# Designing a minibinder against a bacterial aspartyl protease

The target is a bacterial aspartyl protease, or possibly one domain of it. The binder is a helical miniprotein of 70 residues.

Target sequence: MTEITVETANPQDRAHWRSLKVIADTGAIFSVLPRAILEELSIAPYAEETFYLADGREIHRQLGDIFLRIDGKERTVPTIFGEPTDTPLLGVTALEILGFTVDPRSQKLEPTKMLLL

Starting binder sequence: MPDYRAIILDLVRRGANAGDDAEEALRILELLQRYSRMARRDGDREFSVNLRVAAPFHRRMHAEAVARAQ

The site on the target includes a loop (Thr26 to Phe30), a helix (Val92 to Ile97) and several strands, which present Tyr46, Glu49 to Tyr52, Leu63, Asp65 and Arg75 to Pro78. Binder helix 1 lies mainly against the target helix, binder helix 3 covers the strands, and both reach the loop.

All structures and binding effects described here are computed predictions, not laboratory measurements. Each variant is made from, and compared with, the template: the best design so far. Changes always refer to binder residues.

## 1. A54S

The predicted effect of A54S is negative. Binder Ala54, in helix 3, only grazes target Phe30, and the serine variant has no reliably modelled binding position. A hydroxyl may suit this nonpolar spot poorly, and serine also favors helices less than alanine does.

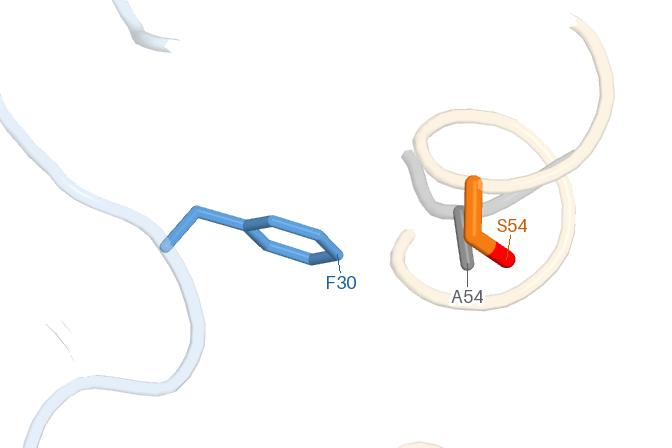
A54S beside target Phe30, with the old side chain in gray, the new one in orange and the target in blue. In every panel, a dashed line is a polar contact in that particular model; the text counts only contacts that most of the models share.

## 2. R60F

R60F is predicted to destabilize the complex. From helix 3, Arg60 rests against target Tyr46 and forms a salt bridge with target Asp65. With phenylalanine, the binder's placement becomes uncertain. The ring could plausibly meet the tyrosine, but cannot replace the charge pairing.

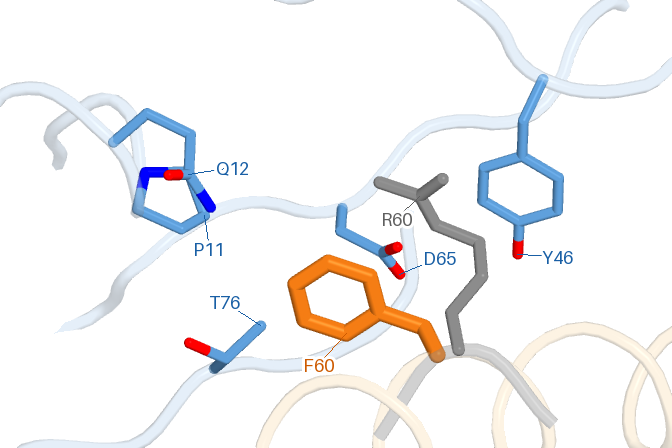
R60F with target Tyr46, Asp65 and Thr76.

## 3. R5E

For R5E, in helix 1, the predicted effect is negative. Binder Arg5 hydrogen-bonds to the backbone of target Thr26 and lies against target Ile29. The variant yields no dependable complex, perhaps because glutamate is shorter and cannot donate that hydrogen bond.

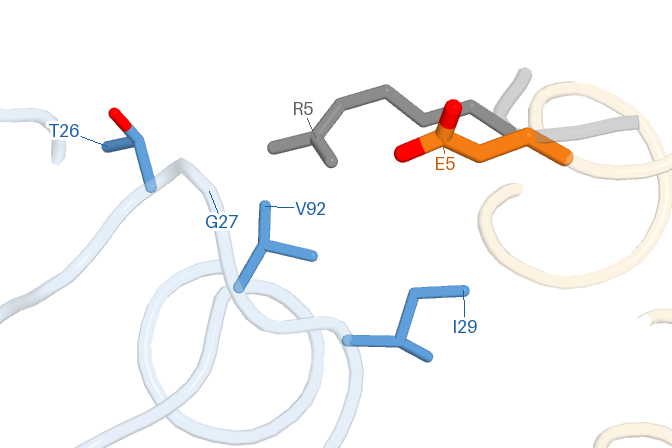
R5E with target Thr26, Gly27, Ile29 and Val92.

## 4. R60P

Proline at position 60, R60P, is predicted to destabilize the complex. No clear binding mode emerges. Like phenylalanine, proline removes the charge that pairs with target Asp65, a likely shared cause. Lacking a backbone amide hydrogen, it may also disturb helix 3.

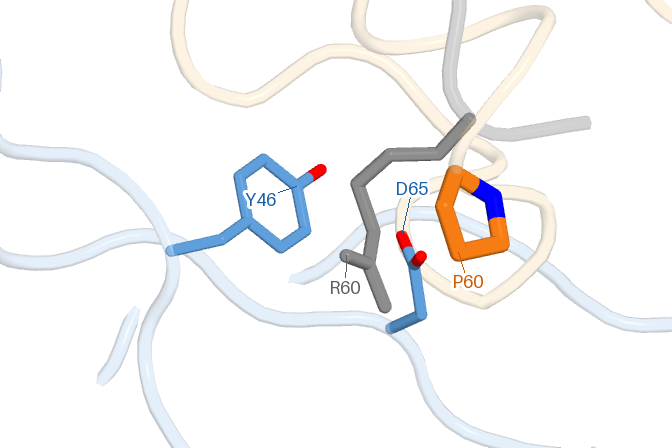
R60P laid onto the template's pose, with target Tyr46 and Asp65.

## 5. A16W

A16W has a negative predicted effect. Ala16, in helix 1, touches target Ile97 and hydrogen-bonds through its backbone to target Arg75. The variant cannot be placed with confidence; a large, mostly nonpolar ring may be hard to accommodate beside the charged arginine.

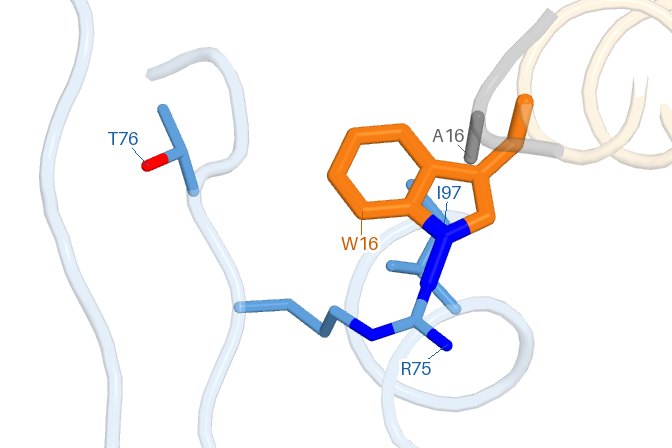
A16W with target Arg75, Thr76 and Ile97.

## 6. R45W

The change R45W is predicted to destabilize the complex. Arg45, in helix 3, leans on target Tyr52, while tryptophan leaves the arrangement of the chains unresolved. Arginine's flexibility and positive charge may suit the tyrosine better than a rigid ring does.

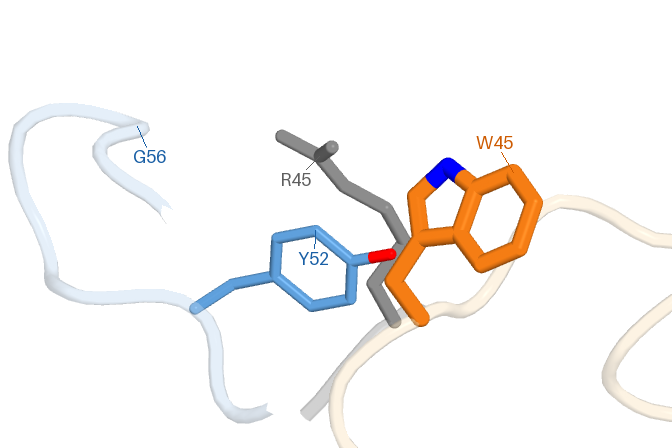
R45W with target Tyr52 and Gly56.

## 7. R52P

With R52P, the predicted effect is negative. Binder Arg52 forms a salt bridge with target Glu49, and the variant has no trustworthy docking position. Proline removes the charge and may bend helix 3, so either could be responsible.

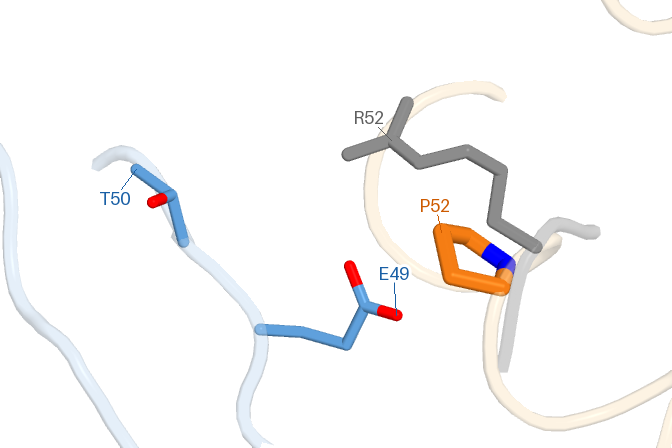
R52P with target Glu49 and Thr50.

## 8. R52Y

R52Y is predicted to destabilize the complex, and the binder's position is again unclear. Tyrosine fits a helix much better than proline, yet it also cannot form a salt bridge with target Glu49. Together, the two variants suggest that the charge matters.

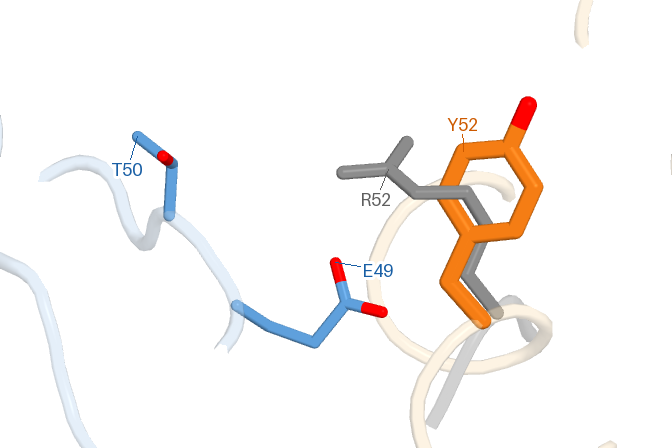
R52Y with target Glu49 and Thr50.

## 9. A54D

The predicted effect of A54D is negative. Alanine's light contact with target Phe30 gives way to a complex too uncertain to interpret. Serine and aspartate are both more polar and poorer helix formers than alanine, and either property could explain their results.

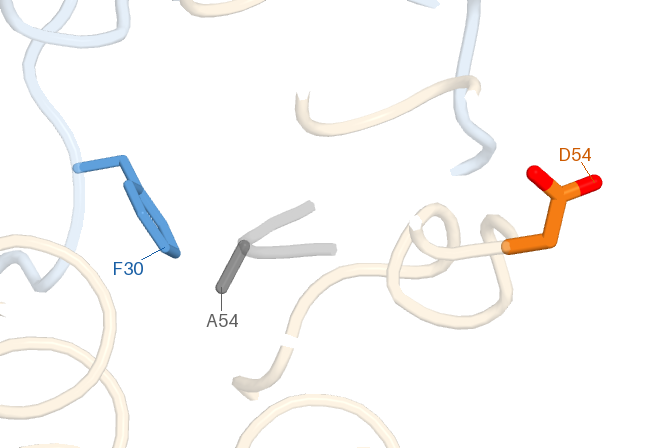
A54D laid onto the template's pose, with target Phe30.

## 10. V53W

V53W is predicted to destabilize the complex. Val53, in helix 3, nestles among target Phe30, Glu49, Phe51 and Leu63. No convincing fit appears with tryptophan, which is probably too large for this mostly hydrophobic pocket.

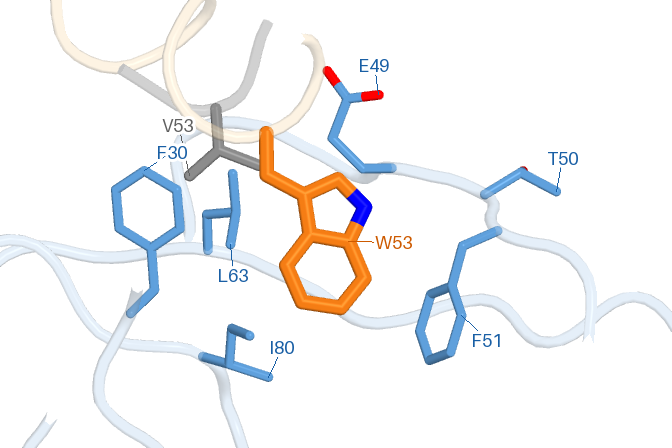
V53W with target Phe30, Glu49, Phe51, Leu63 and Ile80.

## 11. R5I

R5I has a negative predicted effect, with no well-defined interface. Isoleucine could in principle keep a nonpolar contact with target Ile29. Like glutamate, however, it cannot donate a side-chain hydrogen bond to the backbone of target Thr26, which suggests that this bond, or arginine's reach, is important.

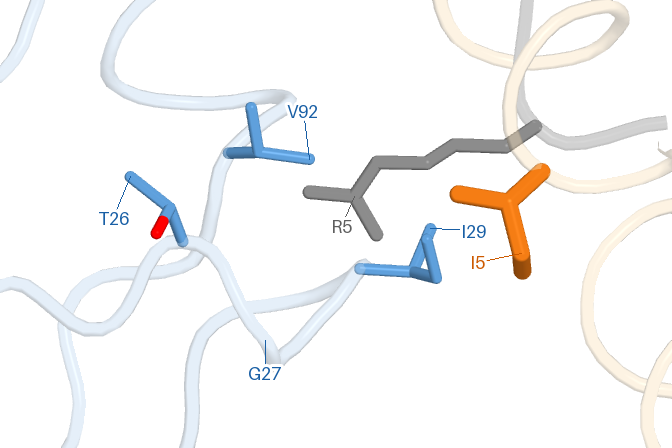
R5I with target Thr26, Gly27, Ile29 and Val92.

## 12. E46R

E46R is predicted to stabilize the complex greatly. Glu46, in helix 3, has no consistent partner on the target. Arg46 hydrogen-bonds to the backbone of target Gly27 and lies against target Tyr52, while binder Phe57 gains contact with target Asp65. The benefit probably comes from a long side chain that can bridge loop and strand. This variant becomes the template.

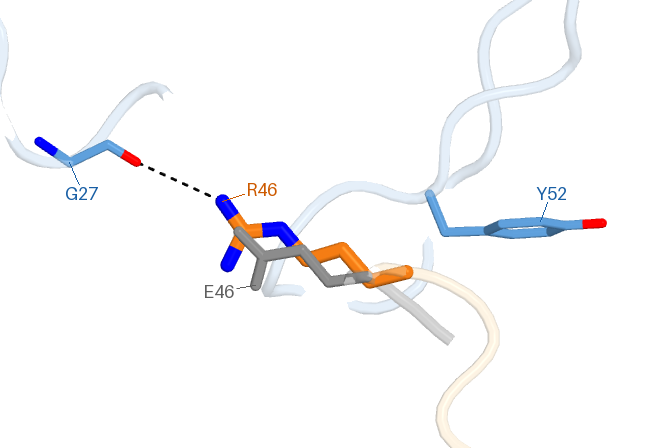
E46R with target Gly27 and Tyr52.

## 13. A16L

For A16L, the predicted effect is strongly negative. Where alanine meets target Arg75 and Ile97, leucine gives no reliable binding geometry. As with tryptophan, the likely difficulty is hydrophobic bulk that offers nothing to the neighboring charge.

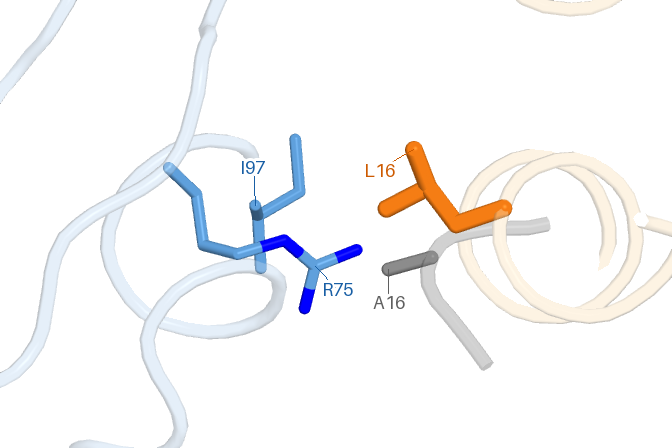
A16L with target Arg75 and Ile97.

## 14. F57N

F57N is predicted to destabilize the complex severely. Phe57, in helix 3, contacts target Asp65, Thr76, Val77, Pro78 and Ile97, spanning strands and helix. The variant's placement is uncertain, presumably because small, polar asparagine cannot fill the space the ring leaves.

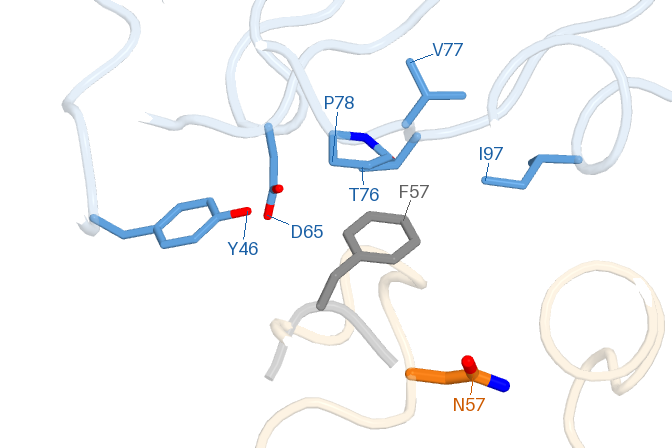
F57N laid onto the template's pose, with target Asp65, Thr76, Val77, Pro78 and Ile97.

## 15. V49H

V49H has a large negative predicted effect. Val49, in helix 3, sits against target Phe51 and Tyr52, whereas histidine produces no dependable complex. This aromatic surface seems to prefer a compact hydrophobic partner to a larger, polar ring.

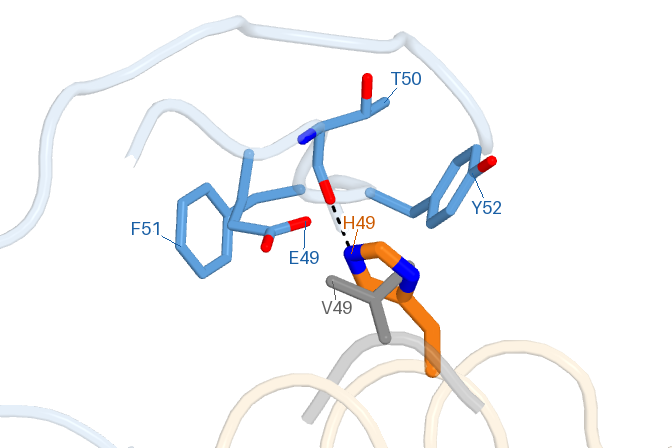
V49H with target Glu49, Thr50, Phe51 and Tyr52.

## 16. I8L

The predicted effect of I8L is positive. Ile8, in helix 1, brushes target Ile29 and Phe30, and Leu8 brushes only Ile29. Elsewhere, binder Leu9 loses its packing against target Thr93, as does binder Met61 against target Thr76. The contacts do not explain the gain, though leucine's greater helix preference may contribute. The template now carries E46R and I8L.

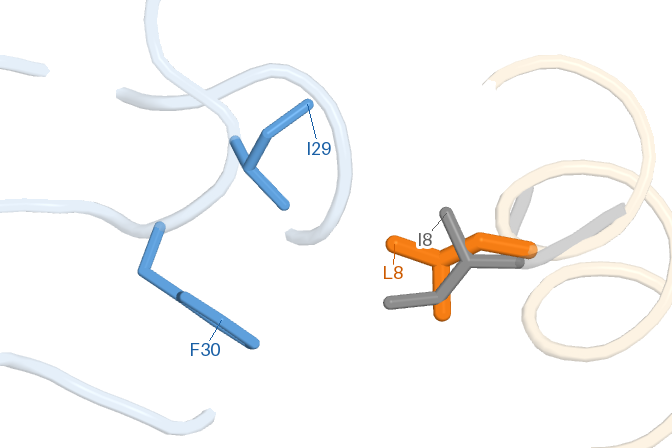
I8L with target Ile29 and Phe30.

## 17. M61Q

M61Q is predicted to destabilize the complex markedly. Met61, in helix 3, makes only glancing contact with target Arg75, and Gln61 does the same with Arg75 and Thr76. Farther away, binder Arg46 loses its hydrogen bond to target Gly27, and binder Phe57 its contact with target Asp65. The local contacts explain little, but the distant losses hint at a shift in how helix 3 sits.

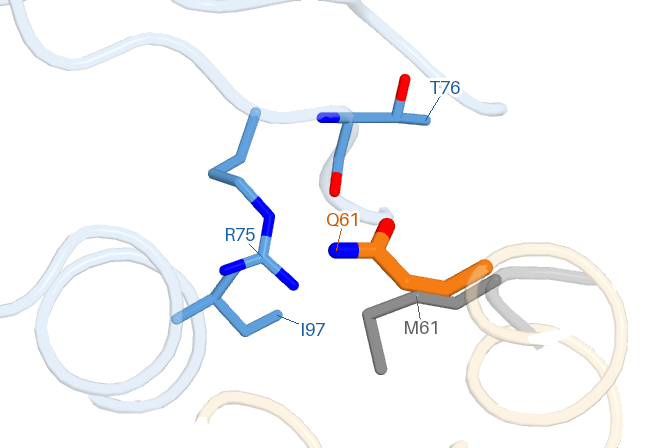
M61Q with target Arg75, Thr76 and Ile97.

## 18. P56D

P56D is predicted to stabilize the complex. Although Pro56 touches target Tyr46 in the starting design, it has no steady target contact in the template, and Asp56 makes none either. Binder Arg5 and Leu8 gain packing against target Ile29, and binder Met61 against target Thr76, while binder Val53 loses contact with target Glu49. Removing a proline from helix 3 may let the binder seat better. P56D joins E46R and I8L in the template.

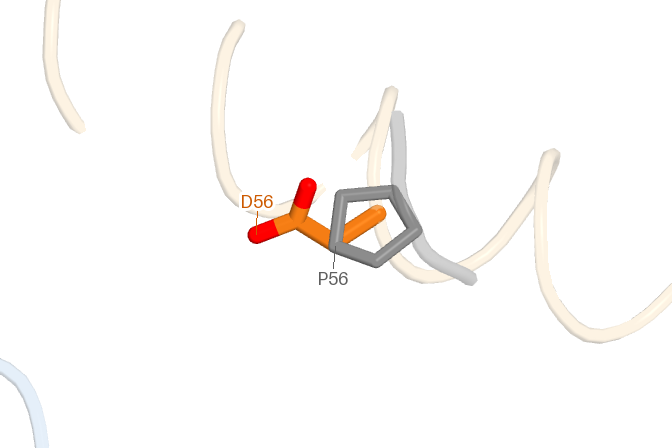
P56D, with no target residue close enough to be drawn.

## 19. A16E

The predicted effect of A16E is roughly neutral. Glu16 keeps the contact with target Ile97 and forms a salt bridge with target Arg75 in place of alanine's backbone hydrogen bond. Packing against target Thr93 passes from binder Val12 to Leu9. Position 16 can therefore take a longer side chain, perhaps when charge pairing offsets the bulk, as it cannot for leucine or tryptophan. The template keeps Ala16.

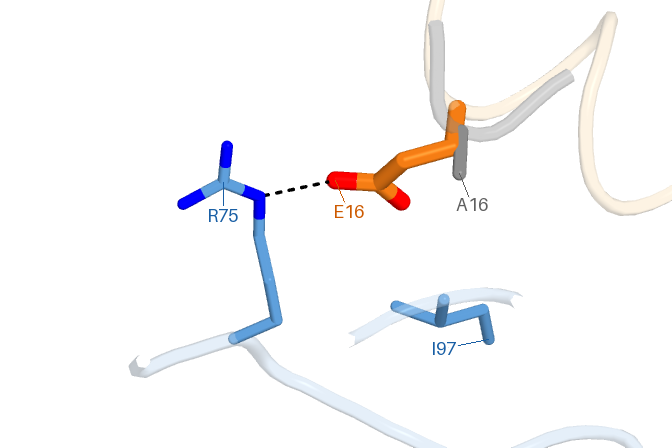
A16E with target Arg75 and Ile97.

## The final design

The best design combines I8L, E46R and P56D. Its interface is modelled with confidence, and its complex is predicted to be far more stable than that of the starting design.

Final binder sequence: MPDYRAILLDLVRRGANAGDDAEEALRILELLQRYSRMARRDGDRRFSVNLRVAADFHRRMHAEAVARAQ

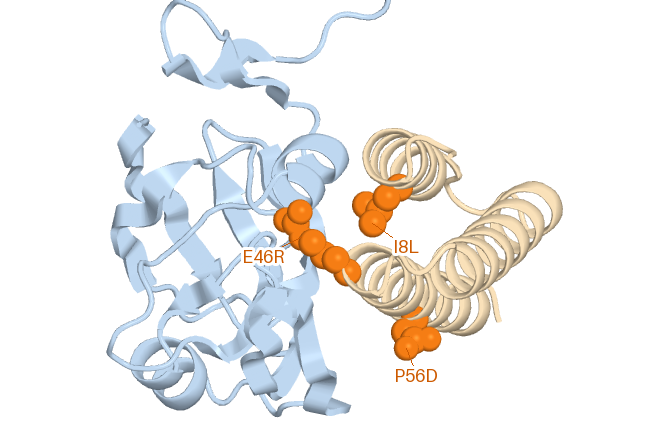
The final complex, with the target in pale blue, the binder in pale orange and the side chains changed by I8L, E46R and P56D as orange spheres.

## What this target wants from a binder

The predictions favor a closely fitted hydrophobic center on binder helix 3: compact Val49 and Val53 against the target's Phe30, Phe51 and Tyr52, and aromatic Phe57 between target Pro78 and Ile97. On helix 1, Leu9 and Val12 cover the target helix and Arg13 pairs with target Glu96, although no variant tests these three positions.

Around this center, the predictions favor arginine. Binder Arg5 and Arg46 reach the backbone of the target loop, Arg52 and Arg60 pair with target Glu49 and Asp65, and Arg45 rests on target Tyr52. Positions with little direct contact also matter: leucine is preferred to isoleucine at 8, aspartate to proline at 56, and methionine to glutamine at 61.

The changes predicted to be worth avoiding are replacement of the arginines at 5, 45, 52 and 60, proline within helix 3, large hydrophobic side chains at 16 or 53, and polar substitutes at 49, 54 or 57.